# Tuning an antibody Fv against acyl carrier protein

The target was acyl carrier protein: MERAEIISQILAILEDVAEVSPEDVNENSVLMDDLDLSSMEILTIVADLEETFGLRIPEKELRNFVTIGDLVDYLAANAG

Starting Fv (heavy H: and light L: chains, each numbered sequentially): VH: EVQLVESGGGLVQPGGSLRLSCAASGYTFTSYAIHWVRQAPGKGLEWVARVRPSTGRTSYNQKFKGRFTLSVDNSKNTAYLQMNSLRAEDTAVYYCARSLLRWWGQGTLVTVSS VL: DIQMTQSPSSLSASVGDRVTITCRSSQSLDFANGFIPVHWYQQKPGKAPKLLIYTTSRLQSGVPSRFSGSGSGTDFTLTISSLQPEDFATYFCSQSLKGPSTFGQGTKVEIK

The two are predicted to dock like this:
């Protein structure tokens, strides 16, 4: 799957779950700081990503998801 | 290149007011939070407040009890810290910073003294 | 508010030494599923702090690999594996999980 397509799907989930406008984010945006996401919102986003990409994200990986780019990198390496 | 430049520091009497500015450049201003952090002379770091420019939503260290107000002007890529009812203990270098405090300005000195 | 307490407040060391600085929080900083937003900063006199380590153990871009971070719960460490002349500075830990972000009081690393 193309990196741009992964980003597009992540941004759609962010907009739906957390009311984050796609034009106001980039890969370096920090989920809990720049986007002001709560822990519950992050868990919801992860669950939506699992369903969208047809994969399970181990709990130990959650600590690695600091920025949007971290989500993109994980999905590019593991989705498929 | 990400740059944050503070201005507006200076000498002010107790009870006075001062507005600090943080001019940002080199990135999309609305994509990242802006923080203010201060450091009294010879002391540690103290977080003051943050704002999310895209929404204007702010959060504050309760220590400042409404004396400080953080705002943004997205047309100028600038955040402002309005400081009122200043006290001697507010004497510090005030920094603005972005994203997990990864980028910092050079700081601006505020001295509150008679 | 979550208090962050650093140990030691200062230390003297020689170039090449292994240096460990600890930071203890007044509450557990483990969030469910492993979000641990503890960060480490270096500050030299007259300069703004510089981010070294974020989220406990992730190395900031451009920071030498001799710096590392670890920890969980209430106990966190910054380690410099082989101290270099440019590493003499004051180091701060911070947390950004709960309430206002808070910093440790700082640890000054001085040349012996």
């Amino acid at each position: 799957m193309e990196r741009a397509e992964i980003i597009s799907q992540i941004l759609a989930i962010l907009e739906d779950v957390a009311e984050v406008s796609p034009e106001d984010v980039n890969e370096n945006s920090v989920l809990m700081d720049d986007l002001d996401l709560s822990s519950m919102e992050i868990l919801t986003i992860v669950a939506d990503l699992e369903e969208t990409f047809g994969l399970r994200i181990p709990e130990k990986e959650l600590r690695n998801f600091v920025t949007i780019g971290d989500l993109v990198d994980y999905l590019a390496a593991n989705a498929g | 290149e990400v740059q944050l430049v503070e201005s507006g520091g200076g000498l002010v009497q107790p009870g006075g007011s001062l507005r600090l500015s943080c001019a940002a450049s080199g990135y999309t201003f609305t994509s990242y939070a802006i923080h203010w952090v201060r450091q009294a002379p010879g002391k540690g770091l103290e977080w003051v407040a943050r704002v999310r420019p895209s929404t204007g939503r702010t959060s504050y260290n309760q220590k400042f009890k409404g004396r400080f107000t953080l705002s943004v002007d997205n047309s100028k890529n600038t955040a402002y810290l309005q400081m009122n009812s200043l006290r001697a203990e507010d004497t510090a270098v005030y920094y603005c910073a972005r994203s997990l405090l990864r980028w910092w300005g050079q700081g601006t000195l505020v001295t509150v003294s008679s | 508010d979550i208090q962050m307490t650093q140990s030691p407040s200062s230390l003297s060391a020689s170039v090449g030494d292994r240096v460990t600085i600890t930071c203890r929080s007044s509450q557990s900083l483990d969030f469910a599923n492993g979000f641990i937003p503890v960060h480490w900063y270096q500050q030299k006199p007259g300069k703004a702090p510089k981010l070294l380590i974020y989220t406990t153990s992730r190395l900031q871009s451009g920071v030498p690999s001799r710096f590392s971070g670890s920890g969980s719960g209430t106990d966190f460490t910054l380690t410099i594996s082989s101290l270099q002349p440019e590493d003499f500075a004051t180091y701060f830990c911070s947390q950004s999980l709960k309430g206002p972000s808070t910093f440790g009081q700082g640890t000054k690393v001085e040349i012996k």

All structures and binding effects here are model predictions, and experiments might show something different.

## Variant 1

H:S31K with H:L100V came out far behind the starting design in the prediction. In CDR-H1, H:Ser31 had hydrogen-bonded to target Asp24 and Ser29 (unprefixed residues are the target's). In CDR-H3, H:Leu100 had packed against Val30, its backbone bonding to Asp33. The variant had no reliable placement; lysine may have crowded the site, or valine fallen short.

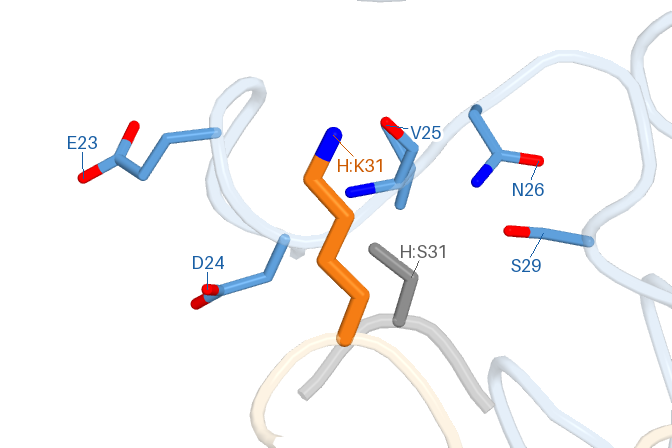
H:S31K overlaid on the earlier pose near Asp24 and Ser29, with the old side chain gray, the new orange and target residues blue. Throughout, dashed lines are the polar contacts of just the one model drawn; the discussion ignores those that don't recur across predictions.

## Variant 2

Predicted affinity fell with H:Y32I and L:F35S. H:Tyr32 had hydrogen-bonded to Asn26 and lain against Asn28, Ser29 and Asp34, while L:Phe35 in CDR-L1 covered Ile42 and Leu62. The binding mode became uncertain, and losing either ring's broad surface could have been responsible.

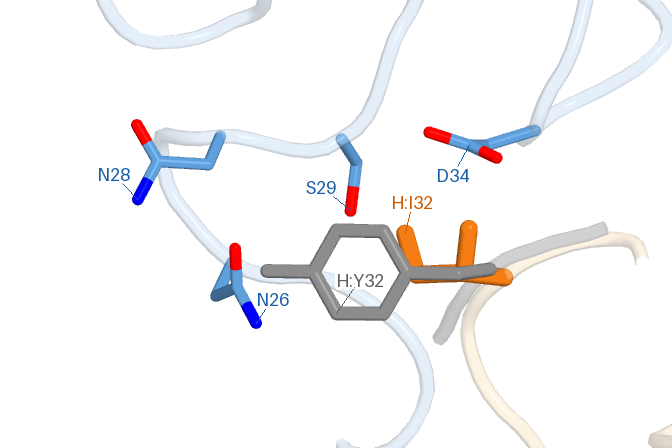
H:Y32I overlaid on the earlier pose, with Asn26, Asn28, Ser29 and Asp34.

## Variant 3

H:Y32V, H:L100W and H:R102G were computed to be highly unfavorable, with no convincing complex. Valine could not offer the tyrosine's hydroxyl to Asn26, and tryptophan may have been too bulky beside Val30. H:Arg102 in CDR-H3 had only grazed Val30, though glycine could have loosened the loop.

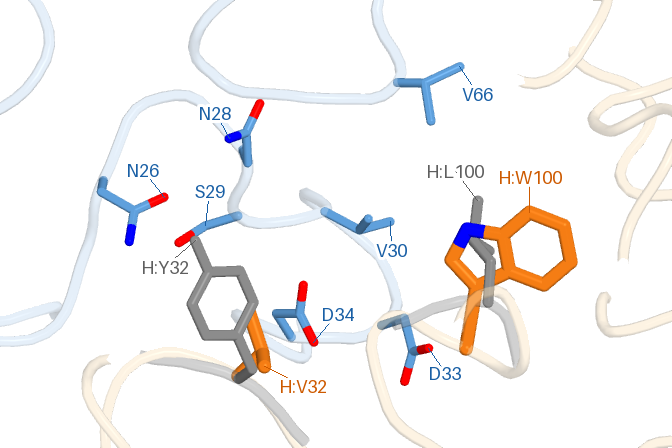
H:L100W and H:Y32V overlaid on the earlier pose near Asn26, Val30 and Asp33.

## Variant 4

Combining H:S31W, H:S99K and L:G34D sent predicted affinity sharply down. H:Ser99 in CDR-H3 had hydrogen-bonded to Asp34, and L:Gly34 in CDR-L1 had brushed Arg63. The new charges looked complementary, yet no dependable pose emerged. Possibly the serine sites lacked room for large residues.

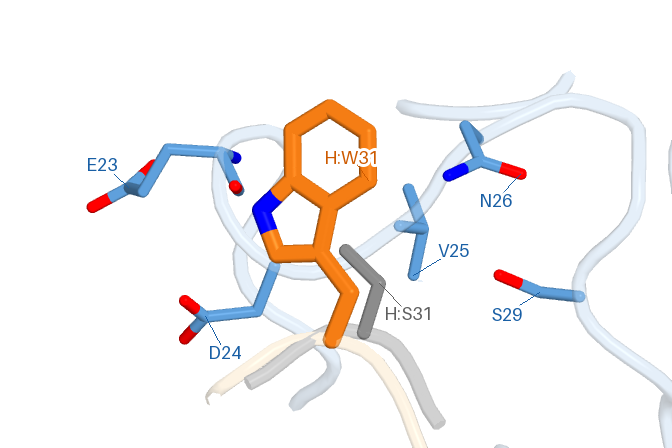
H:S31W overlaid on the earlier pose beside Asp24, Asn26 and Ser29.

## Variant 5

H:R52N, H:S99E and L:R58Q together were predicted to be strongly deleterious. H:Arg52 in CDR-H2 had bonded to the Leu35 backbone, and L:Arg58 in CDR-L2 had reached Asp70 and the Asn64 backbone. The new geometry was unresolved, but removing positive charges while putting glutamate near Asp34 probably suited this acidic surface poorly.

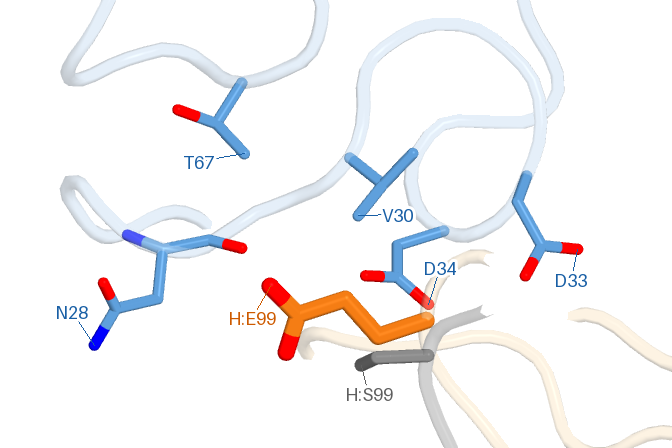
H:S99E with Val30, Asp33 and Asp34.

## Variant 6

The pair H:Y32T and L:F31Q landed far behind in the prediction, without a trustworthy pose. Threonine kept a hydroxyl but had neither the tyrosine's reach toward Asn26 nor its flat face. Glutamine replaced a CDR-L1 ring that had rested on Ser39, so either swap might have cost packing.

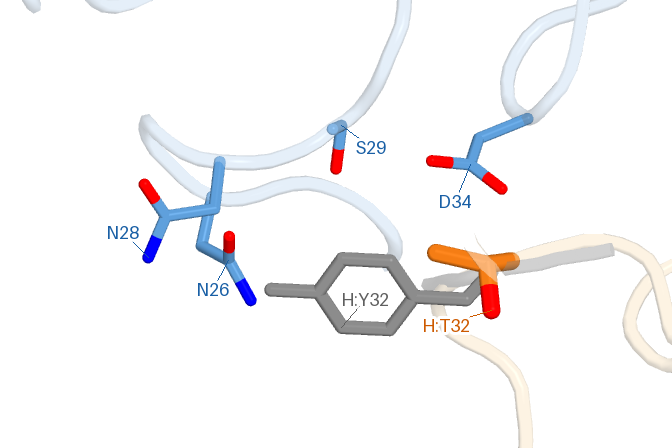
H:Y32T overlaid on the earlier pose, with Asn26, Asn28, Ser29 and Asp34.

## Variant 7

H:T30K plus H:Y32I was computed to be unfavorable. H:Thr30 in CDR-H1 had hydrogen-bonded to Asp24, which lysine could in principle pair with, but the model could not place the variant confidently. The shared isoleucine in variant 2 cast suspicion on the tyrosine's loss without isolating it.

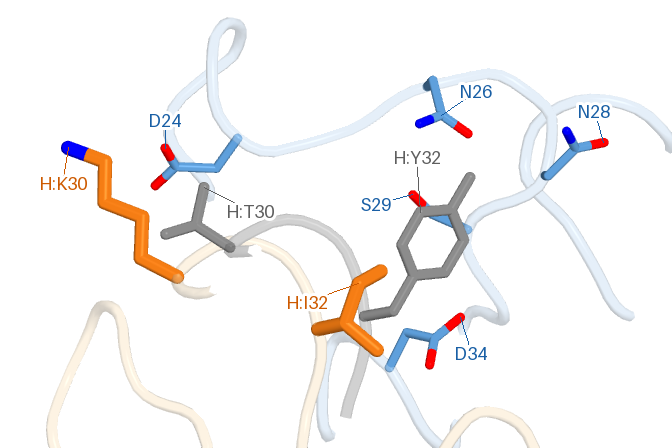
H:Y32I and H:T30K near Asp24, Asn26 and Asp34.

## Variant 8

With H:R57S, L:F31Y and L:F35Y, predicted affinity dropped steeply and the binding mode was unclear. H:Arg57 in CDR-H2 had made only marginal contact with Asp36. The phenylalanines had packed against Ser39, Ile42 and Leu62, where added hydroxyls may have been costly to bury.

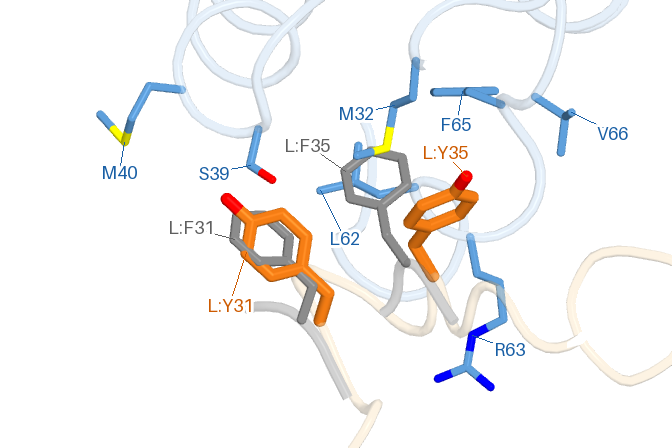
L:F35Y and L:F31Y overlaid on the earlier pose near Met32, Ser39 and Leu62.

## Variant 9

H:R50K with L:N33H came out ahead in the prediction and became the incumbent. In CDR-H2, lysine kept the arginine's salt bridges to Asp33 and Asp36 and its bond to the Asp33 backbone, but lost packing on Asp36. In CDR-L1, asparagine had lain against Leu43 and Leu62; histidine packed on Ser39 and Leu62 and hydrogen-bonded to Ser39, while L:Phe35 left Leu62. A ring able to both pack and bond plausibly suited this partly polar patch, though neither swap was tested alone.

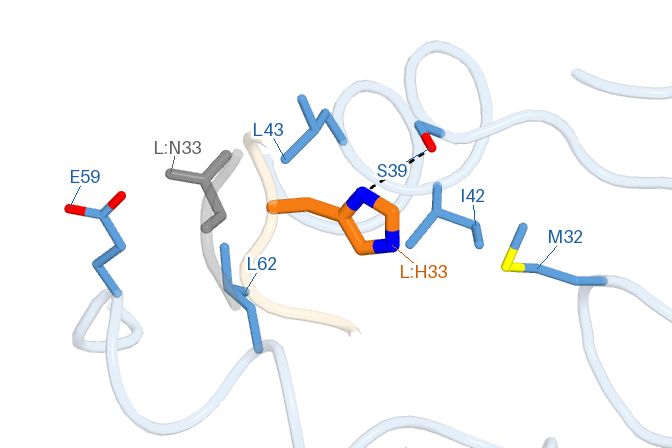
L:N33H among Ser39, Ile42, Leu43 and Leu62.

## Variant 10

H:T30R, L:F35V and L:R58H were predicted to be deleterious against the new incumbent. H:Arg30 formed a salt bridge with Asp24, and L:Val35 traded the ring's Met32 and Val66 contacts for Leu62 and Arg63. L:His58 bonded to the Arg63 backbone but lost the arginine's hold on Asn64, Val66 and Asp70. L:His33 also stopped packing on Ser39. These losses apparently outweighed the gains, which included L:His33 bonding to Glu59 and L:Phe31 reaching Ser38 and Ile42.

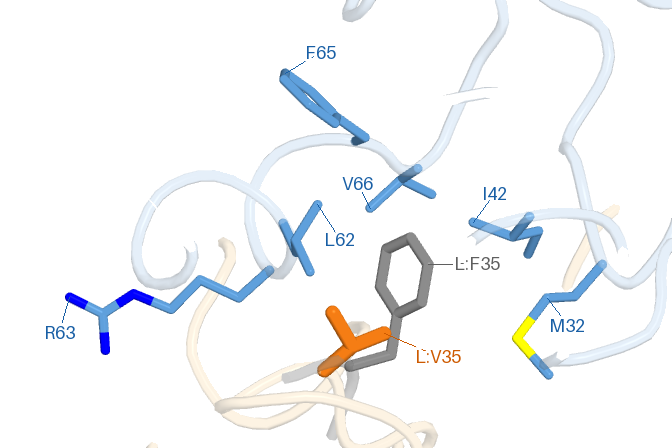
L:F35V with Met32, Leu62, Arg63 and Val66.

## Variant 11

Predicted affinity rose with L:D30T in CDR-L1 and L:G99L in CDR-L3, and both were carried forward. Neither position touched the target consistently before or after, so contacts did not explain the gain. Reduced charge repulsion or a stiffer loop were only possibilities.

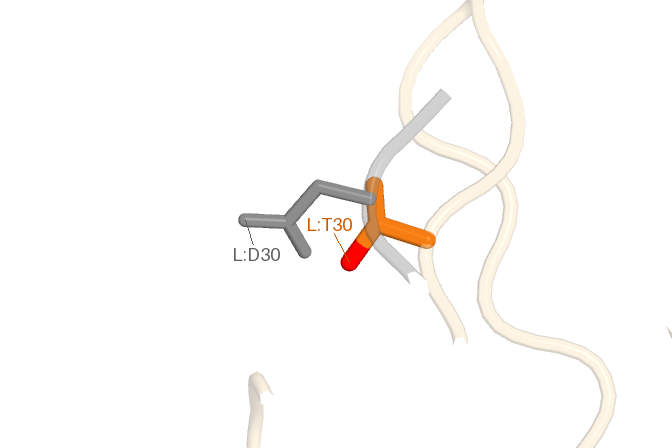
L:D30T, with no target residue close enough to draw.

## Variant 12

H:Y32Q and L:F31N fell far behind the incumbent in the prediction, leaving no credible pose. L:Phe31 had by then been packing on Met32, a poor match for polar asparagine. Glutamine could still donate a hydrogen bond but probably could not replace the tyrosine's packing around Asn26.

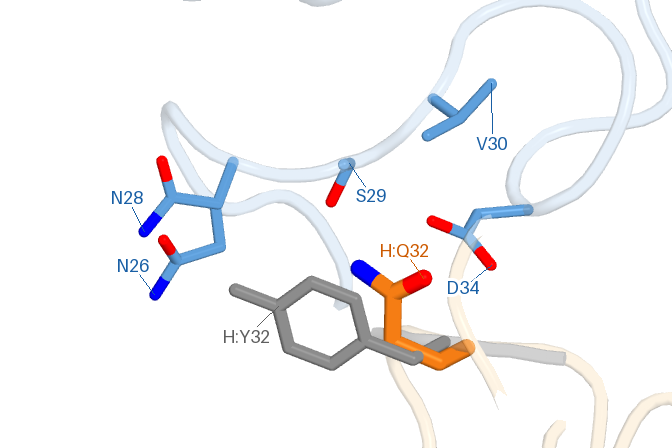
H:Y32Q overlaid on the earlier pose near Asn26, Ser29 and Asp34.

## Variant 13

The swaps H:Y32R and L:T55V were computed to be very unfavorable, and the placement was unreliable. L:Thr55 in CDR-L2 had packed on Val66, and valine was similar in shape. That made the tyrosine's loss the likelier cause, despite the positive charge offered near Asp34.

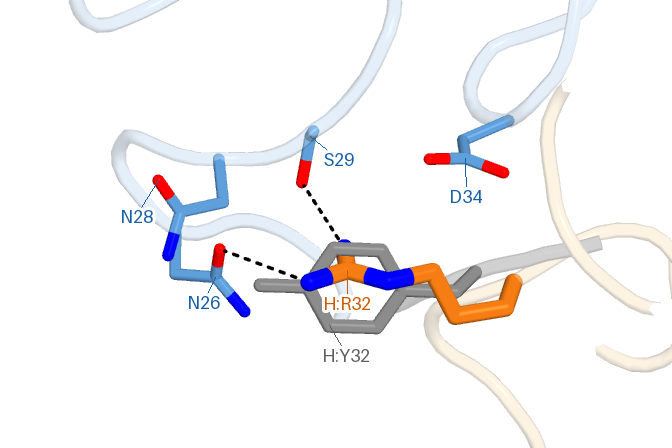
H:Y32R with Asn26, Asn28, Ser29 and Asp34.

## Variant 14

H:R102L with L:A32N lowered predicted affinity. The arginine had skimmed Val30, Val66 and Thr67, whereas leucine made no lasting contact. In CDR-L1, asparagine brushed Leu43 as well as the alanine's neighbor Ser39, and L:His33 lost its Ser39 packing. That disturbance, or the lost positive charge, may have mattered.

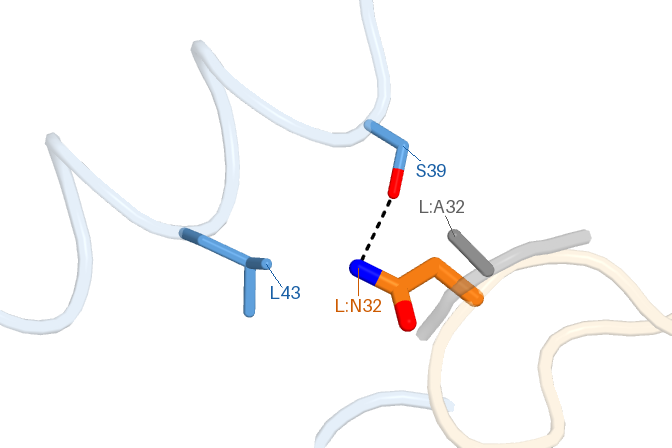
L:A32N beside Ser39 and Leu43.

## Variant 15

H:R57K and H:L100G were predicted to be severely deleterious, with no well-defined complex. In the incumbent, H:Arg57 had formed salt bridges with Glu19 and Asp36, and lysine preserved its charge. Glycine removed the side chain covering Val30 and seemed the more probable cause.

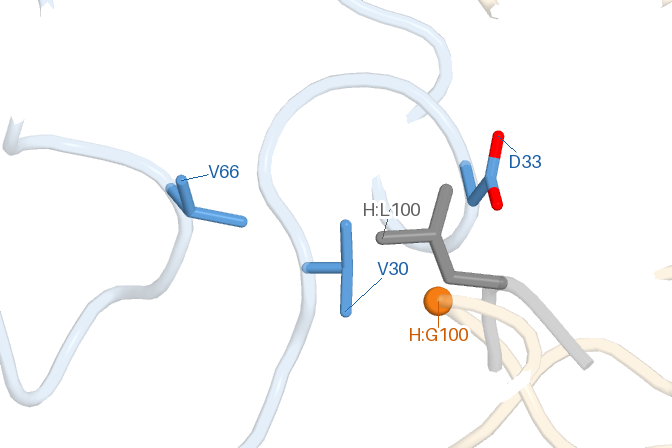
H:L100G with Val30, Asp33 and Val66.

## Variant 16

For H:H35N, H:K50R and L:G34N, the computed effect was strongly unfavorable and the pose uncertain. Arginine at H:50 had already paired with Asp33 and Asp36 in the starting design, which pointed toward the other swaps. Asparagine may have missed the bond from H:His35 in CDR-H1 to Asp33, or strained the loop at L:Gly34 near Arg63.

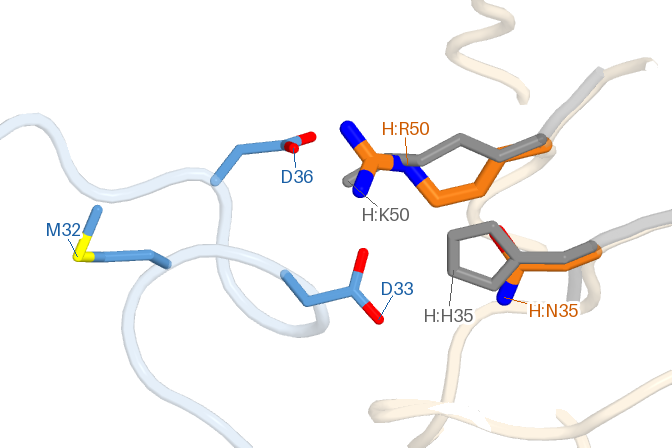
H:K50R and H:H35N overlaid on the earlier pose near Met32, Asp33 and Asp36.

## Variant 17

H:R57S, L:T56N and L:K98N were predicted to be beneficial and were kept. H:Ser57 gave up the salt bridges to Glu19 and Asp36, merely grazing the latter. Neither L:56 in CDR-L2 nor L:98 in CDR-L3 engaged the target steadily, before or after. However, L:His33 gained packing on Met32, and L:Phe35 on Arg63, so the benefit may have been indirect. Serine's tolerance here suggested that the tyrosines had been the problem in variant 8.

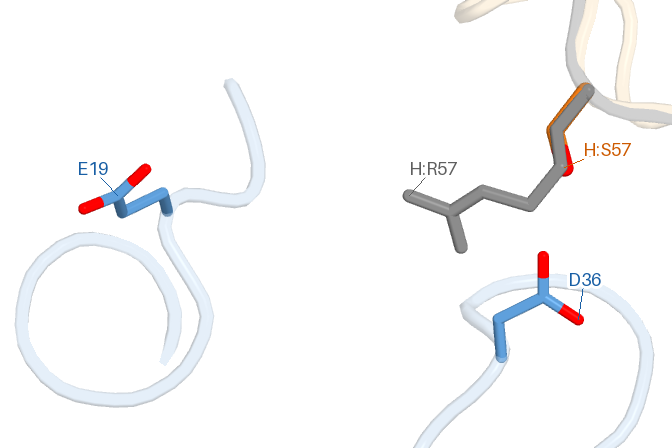
H:R57S with Glu19 and Asp36.

## What the target wants from a binder

Variant 17 was the best overall, far ahead of the start in the prediction, with a moderately confident interface. It carried H:R50K, H:R57S, L:D30T, L:N33H, L:T56N, L:K98N and L:G99L.

Final sequence: VH: EVQLVESGGGLVQPGGSLRLSCAASGYTFTSYAIHWVRQAPGKGLEWVAKVRPSTGSTSYNQKFKGRFTLSVDNSKNTAYLQMNSLRAEDTAVYYCARSLLRWWGQGTLVTVSS VL: DIQMTQSPSSLSASVGDRVTITCRSSQSLTFAHGFIPVHWYQQKPGKAPKLLIYTNSRLQSGVPSRFSGSGSGTDFTLTISSLQPEDFATYFCSQSLNLPSTFGQGTKVEIK

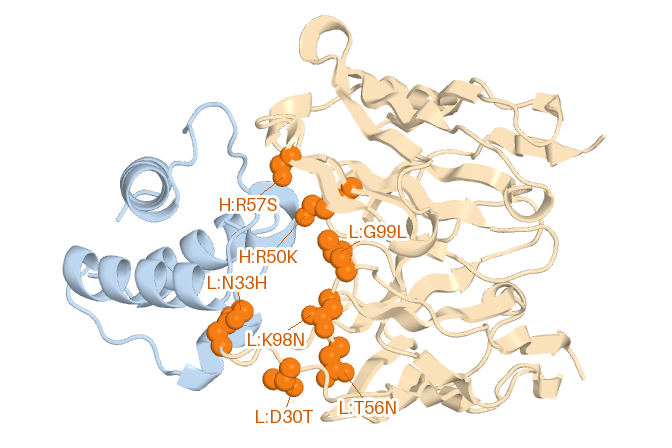
The final complex, target pale blue and binder pale orange, with side chains changed from the start as orange spheres.

Because swaps came in groups, lessons about single positions remained inferences. On the heavy chain, the predictions favored hydrogen-bond donors and well-placed positive charge: H:Lys50 and H:His35 at Asp33, H:Arg52 at the Asp34 and Leu35 backbone, and small hydroxyl residues at H:30, H:31 and H:99 facing Asp24 and Asp34. They also favored tyrosine at H:32 against Asn26 and leucine at H:100 over Val30.

On the light chain, they favored phenylalanines at L:31 and L:35 against Met32, the latter also covering Val66. L:His33 bonded to Ser39 while packing on Ile42, Leu43 and Leu62, and L:Arg58 reached Asp70.

The changes to avoid, by these predictions, were replacing H:Tyr32, resizing H:Leu100, putting large residues at H:31 or H:99, and making either light-chain phenylalanine smaller or more polar. Salt bridges alone were a poor guide, since a variant that gained one at Asp24 came out behind, while the best design did without those of H:Arg57.